A proline near the end of the target chain, flanked by valines, an isoleucine and a glycine, marks one end of this binding site. From that greasy patch the surface runs across several strands to a stretch rich in lysine. The target is a C2 domain-containing protein from the grasses (Poaceae), possibly just one domain of it, and the binder is an 87-residue minibinder. Every structure here is computed, and every statement about binding is inferred from those models without any measurement.

Target sequence: MECLLGLLKVRVVRGLNLAICDPLTHSSDPYVVLRHGSQKVKSSIRYHSINPEWNEELTLSITNMMLPVKIEVFDKDTFTKDDSMGDAEFGILDFIEIAKQELSHIGDGAVMKTIHPEEENCFATESQITWKDGKVSQDIVLKLRNTETGEIILHLQWVNIPGVAR

Starting binder: QEEEEAISDEELEELFEALAQFLDQIEEALNEDDEYYDFDEEIIATLLKLLKAQIEILKASGNSDLYKKIEKIIEFIEEVLEKIKSQ

The predicted pose of the binder on its target:
Amino acid sequence: MECLLGLLKVRVVRGLNLAICDPLTHSSDPYVVLRHGSQKVKSSIRYHSINPEWNEELTLSITNMMLPVKIEVFDKDTFTKDDSMGDAEFGILDFIEIAKQELSHIGDGAVMKTIHPEEENCFATESQITWKDGKVSQDIVLKLRNTETGEIILHLQWVNIPGVAR
Amino acid sequence: QEEEEAISDEELEELFEALAQFLDQIEEALNEDDEYYDFDEEIIATLLKLLKAQIEILKASGNSDLYKKIEKIIEFIEEVLEKIKSQ
């Protein structure tokens, strides 16, 4: 039986320079799908944009922090199957381990860890895990795979559930 | 002992907002014939169990606003769980 660890809030902030899927309008109708284990959640569709601004929070229940969060961007098509506009993934182990620490004496805005772009990860820029007022957050910029272009900007927050032991 | 190590009133309000959003996501997926969402009933049942324990703590605290909020969340979880079971 898998143990519930907490809730991960993933704010899908925006996409940058996404693939063009409609040559007539030189645009796309993108939406985002997040996966963690068997869970799938999706954003709304942003019509006619390759720089969509969703700014939507999607919430995942976390039972296994060793599993990554996977993201895929799709172009909504009314008459055919939606086309993939690329995908990426990121790990949550470092984020959750820091989020579950009792560091109430640390000053607001402290950088607890910096994740660097590397060949084996999808980070487009450095990503910092920061601690403020008993809460951890992380801004992430992901470069999409299986596409020529596109980045996705995310913001993570952690929500503790009382009575949950690690 | 949980009161001294427990989540603050502010953190509880954040939890309740996150849970409400989480349950809204599930309910929306269940109402739509949406193949993108497949949710684990055991996780919802676990949330219900944990919140029922938390409401007993809130009764002792005397914070009627948080008590009312958690009551609504528990009712919402029960509604969602029933919808999942009927699928």

The binder's first helix lies across the target's strands, its second helix reaches the target's terminal segments, and the loop between them approaches target V41 and K42. Each variant is built on the working design, the best so far, and compared with it. Replacement positions always refer to the binder.

The first variant changes Q to N at position 25, Y to F at 36 and Y to F at 37, and predicted affinity is much lower. In the first helix, Q25 rests against target L58 and T59 and hydrogen bonds to the T59 backbone. Asparagine keeps the amide but is a carbon shorter, and settles against target V41 without that bond. Binder Q21 also loses its hydrogen bonds, and loop residue 37 shifts from target V41 to K40, so reach is only one possible cause.

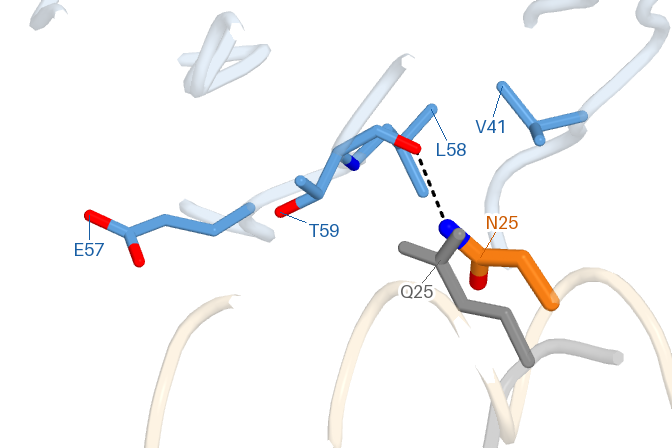
Q to N at position 25 near target V41, L58 and T59, with the old side chain gray, the new one orange and target residues blue. Dashes in these pictures mark polar contacts in a single prediction; the text goes by what most predictions agree on, which may be fewer bonds.

Next come I to H at position 7, L to K at 19 and I to H at 43, with a large predicted loss. The original side chains lie against target P162, L7, and S61 and T63, respectively. With all three made polar, the binder has no reliable placement, plausibly because it gives up so much hydrophobic contact.

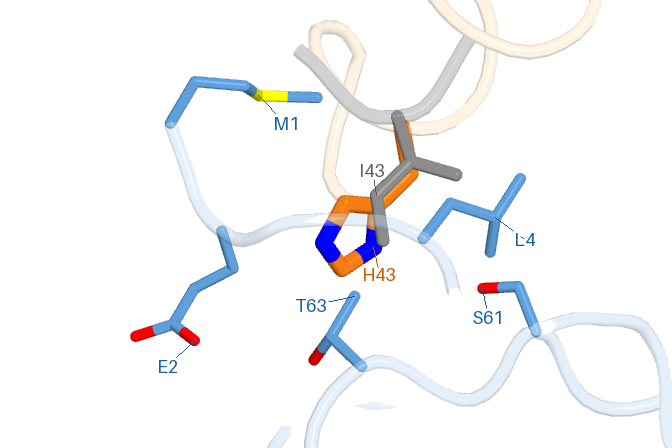
I to H at position 43, with target L4, S61 and T63.

Replacing I with N at position 7 and Q with V at 54 sharply decreases predicted affinity. I7, ahead of the first helix, and Q54, in the second, both touch target P162, and neither replacement keeps a consistent contact. Leaving the proline's nonpolar ring less covered may be the cost.

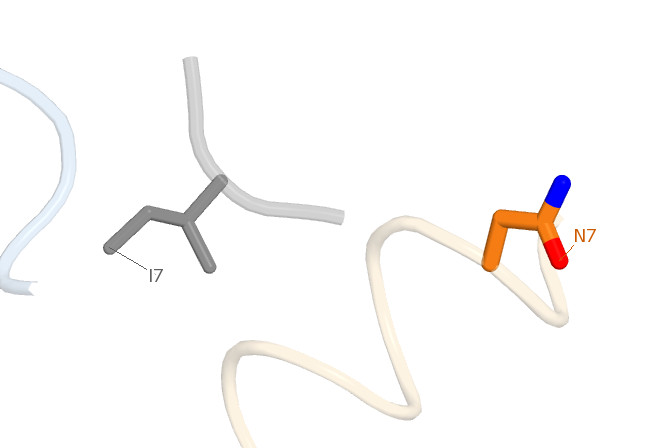
I to N at position 7, with the old binder overlaid on the new pose and no target residue close enough to draw.

With L to I at position 12 and E to Y at 14, predicted affinity is lower. Position 12 only grazes target P162 to begin with, whereas E14 forms a salt bridge with target K135. Tyrosine leans on K135 and V159 but cannot pair charges, and binder L15 slips off V159. The aromatic contact appears to be a poor trade.

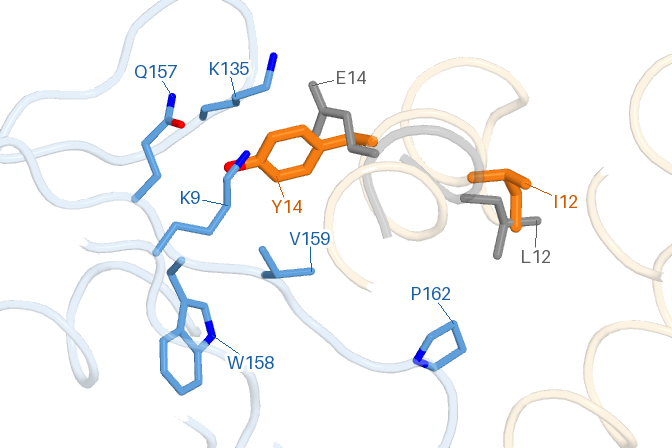
E to Y at position 14 and L to I at 12, with target K135, V159 and P162.

Changing Q to V at position 21 and F to Y at 22 gives a predicted gain. Y22 keeps the ring against target T59 and S61, and its hydroxyl allows a hydrogen bond to S61, a sensible match for a surface of small polar side chains. V21 gives up glutamine's hydrogen bonds to target T59 and the E57 backbone, while binder A18 gains contact with target K9. The tyrosine is an appealing explanation, though it is not tested alone. This variant becomes the working design.

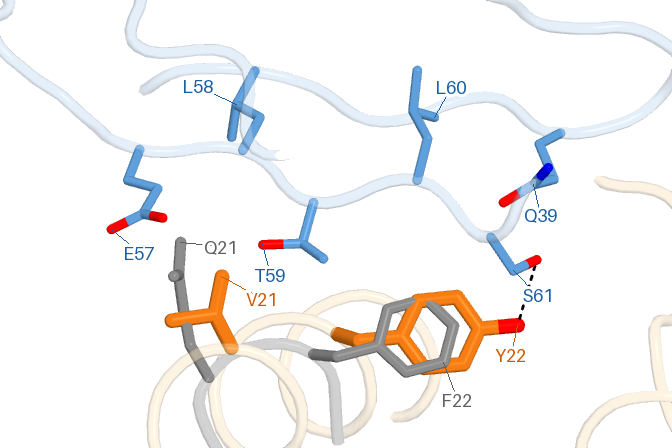
F to Y at position 22 and Q to V at 21, with target E57, T59 and S61.

L to P at position 15, with D to S at 40, is predicted to destabilize the complex greatly. Position 40 stays clear of the target either way. L15 spans target V159 and P162, but proline reaches only P162, and binder I7 and A18 lose contacts too. Proline lacks a backbone NH and may also distort the first helix.

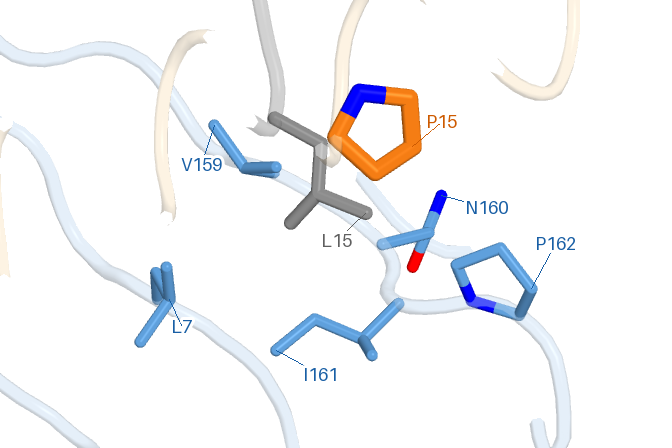
L to P at position 15, with target V159, I161 and P162.

Predicted affinity falls steeply with L to Q at position 12 and L to N at 15. Q12 makes no lasting contact. N15 still meets target V159 and adds a hydrogen bond to the N160 backbone, but leaves P162. A new hydrogen bond need not repay the loss of a leucine on a hydrophobic patch.

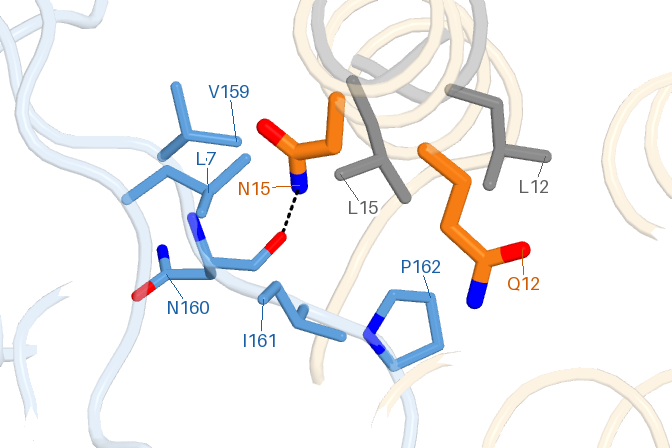
L to N at position 15 and L to Q at 12, with target V159, N160 and P162.

Another variant has V to S at position 21 and D to N at 40, and predicted affinity decreases. Serine, like valine, only brushes target E57 and T59, and position 40 remains out of contact. The contacts do not explain this result.

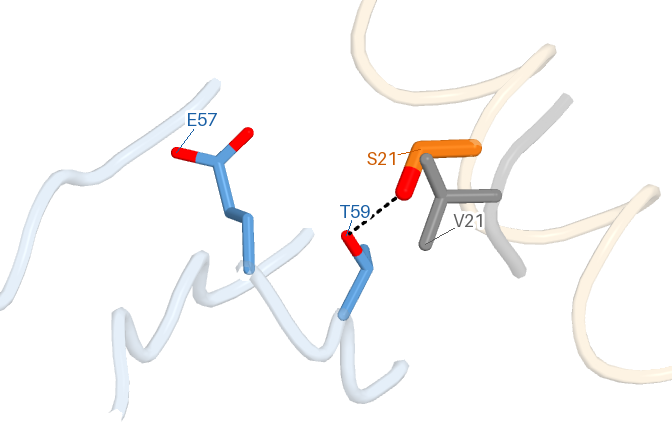
V to S at position 21, with target E57 and T59.

Q to T at position 25 and T to W at 46 bring a large predicted loss. Threonine keeps a contact with target V41 but loses L58 and the bond to the T59 backbone. In the second helix, position 46 moves from target L4 to I161 and V164, while binder L50 leaves target G163. The missing bond, the tryptophan's bulk or both could be responsible.

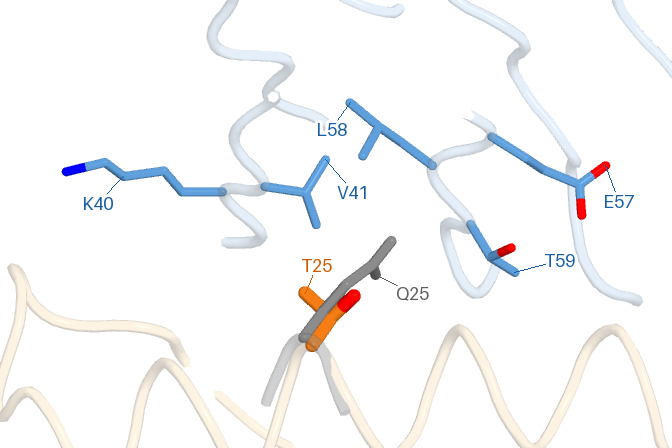
Q to T at position 25, with target V41, L58 and T59.

For Q to L at position 25 with D to W at 34, predicted affinity is far lower, and the model finds no dependable binding arrangement. Leucine cannot make the hydrogen bond to the target's T59 backbone, and tryptophan cannot make the loop's salt bridge to target K42. Two polar anchors are removed at once.

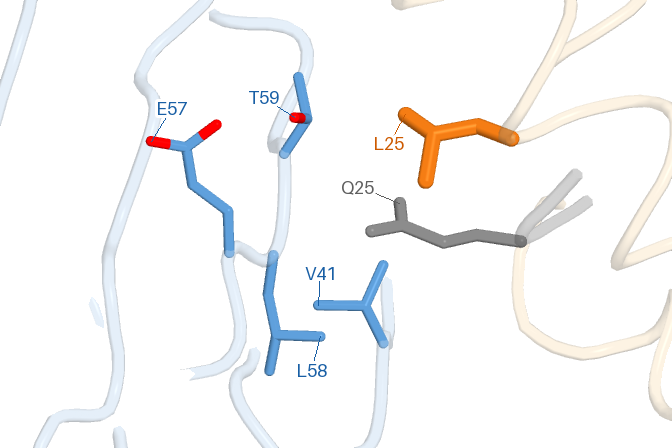
Q to L at position 25, with target V41, L58 and T59.

In the connecting loop, Y to P at position 36, Y to D at 37 and D to P at 38 are predicted to stabilize the complex. Both tyrosines had rested on target K40. P36 now has no regular contact, D37 hydrogen bonds to target S38 and the Q39 backbone, and P38 keeps a contact with S38. The prolines may stiffen the loop and present the aspartate, although the three effects cannot be separated. All three are carried into the working design.

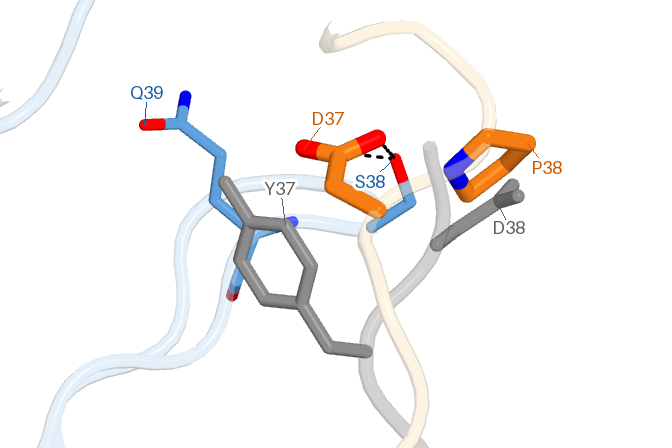
Y to D at position 37 and D to P at 38 near target S38 and Q39, with the old binder overlaid on the new pose.

Predicted affinity decreases with I to M at position 7, I to V at 43 and L to F at 58. M7 still touches target P162, V43 still touches target L4 and S61, and position 58 stays off the interface. The losses appear in the loop, including the salt bridge from binder D34 to target K40, so the effect may be indirect.

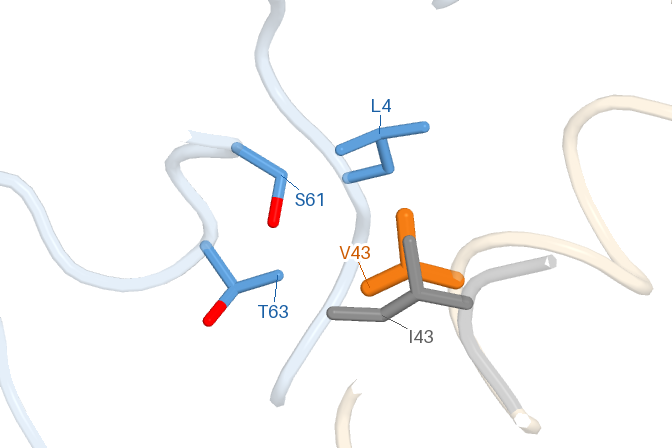
I to V at position 43, with target L4, S61 and T63.

D to E at position 34 and Q to I at 54 make predicted affinity much lower. D34 pairs with both target K40 and K42, whereas the longer glutamate pairs only with K42, suggesting that geometry matters as well as charge. I54 stays against target P162, but binder L50 loses target I161 and G163, which could matter as much.

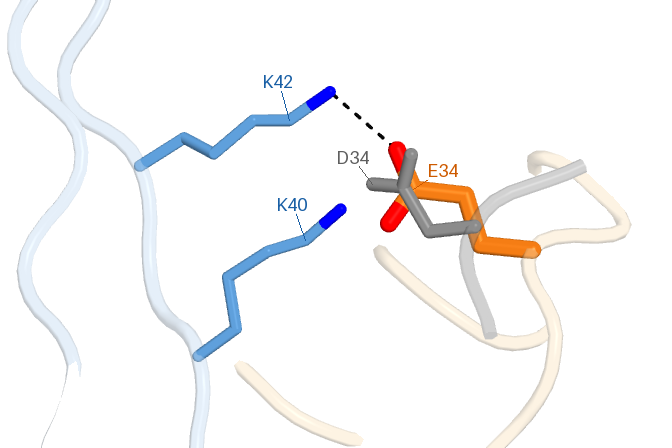
D to E at position 34, with target K40 and K42.

A variant with L to A at position 15, V to Y at 21 and L to I at 50 shows a large predicted loss. Alanine hardly reaches target V159 and P162, and I50 keeps target G163 but loses I161. Y21 gains a hydrogen bond to the target's E57 backbone, while binder D37 loses its bond to target Q39. Thinner coverage of the hydrophobic patch is a likely contributor.

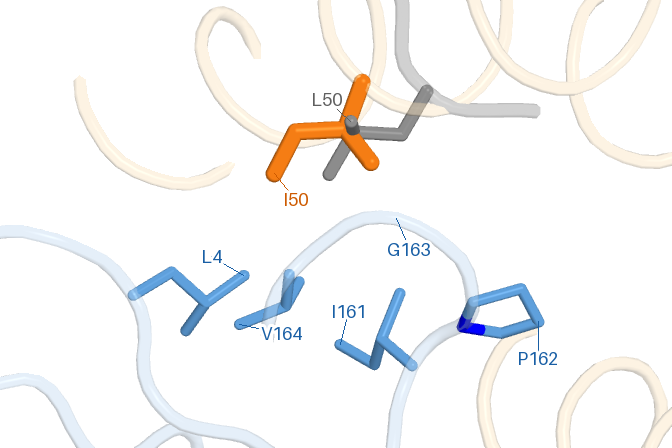
L to I at position 50, with target I161, P162 and G163.

Pairing V to Y at position 21 with Q to K at 25 greatly decreases predicted affinity and leaves the binder's placement uncertain. A large ring replaces a valine that only skims target E57 and T59, and lysine replaces the amide bonded to the T59 backbone. Every replacement at 25, whether shorter, nonpolar or charged, accompanies a large predicted loss, though none is tested alone.

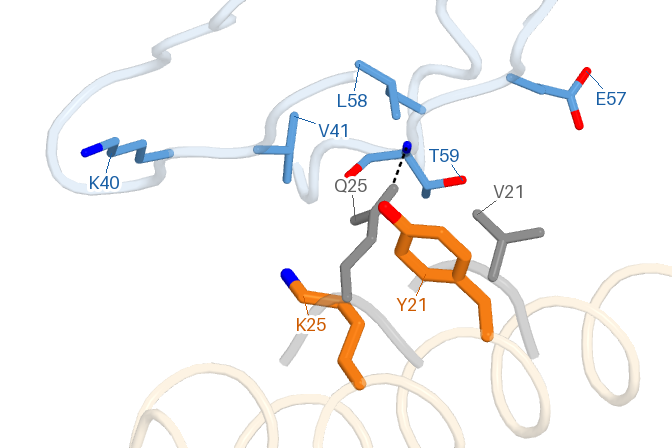
V to Y at position 21 and Q to K at 25, with target V41, E57 and T59.

E to K at position 14 and L to Q at 15 are predicted to destabilize the complex severely, and no trustworthy pose emerges. In the working design, E14 pairs with target K9 and K135, so a lysine there would probably be repelled. Glutamine also puts a polar group where leucine covered target V159 and P162.

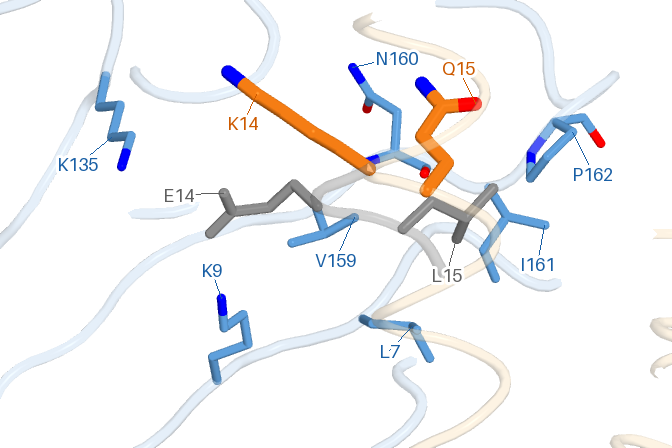
L to Q at position 15 and E to K at 14, with target K9, K135, V159 and P162.

With L to D at position 12, D to N at 37 and L to Y at 47, predicted affinity is far lower. D12 has no stable contact, and N37 loses the hydrogen bonds to target S38 and Q39. Y47 leaves the nonpolar target L4 and I161 to hydrogen bond with E2 and T63, while binder L50 loses I161 and G163. The new bonds seem not to offset the disruption in both regions.

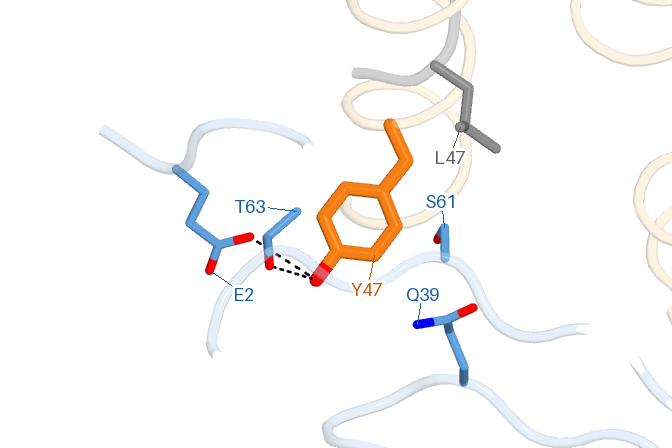
L to Y at position 47 near target E2 and T63, with the old binder overlaid on the new pose.

The best design overall carries Q to V at position 21, F to Y at 22, Y to P at 36, Y to D at 37 and D to P at 38. Its interface is confidently modelled, and its predicted affinity is much higher than that of the starting binder.

Final binder: QEEEEAISDEELEELFEALAVYLDQIEEALNEDDEPDPFDEEIIATLLKLLKAQIEILKASGNSDLYKKIEKIIEFIEEVLEKIKSQ

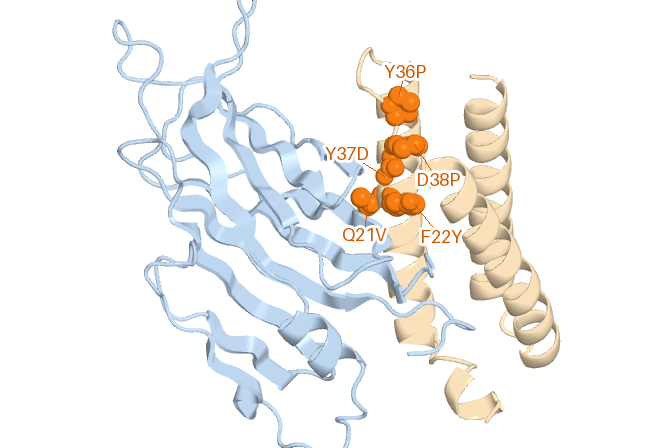
The final complex, with the target pale blue, the binder pale orange and side chains that differ from the start as orange spheres.

Because replacements come in groups, the preferences at single positions remain inferences. The predictions favor nonpolar coverage of target L4, L7 and the stretch from V159 to G163, supplied by binder I7, L15, L19, I43, L47 and L50, with Q54 beside target P162. Along the strands they favor valine at binder position 21, tyrosine at 22 to bond with target S61, and glutamine at 25 to reach the T59 backbone. The target's lysines call for acids: binder E14 for K9 and K135, and D34 for K40 and K42. In the loop, the models prefer an aspartate at 37, flanked by prolines and facing target S38 and Q39. They argue against small or polar residues at 15, a positive charge at 14, any of the tested substitutes at 25, and trading established hydrophobic contacts for a new hydrogen bond.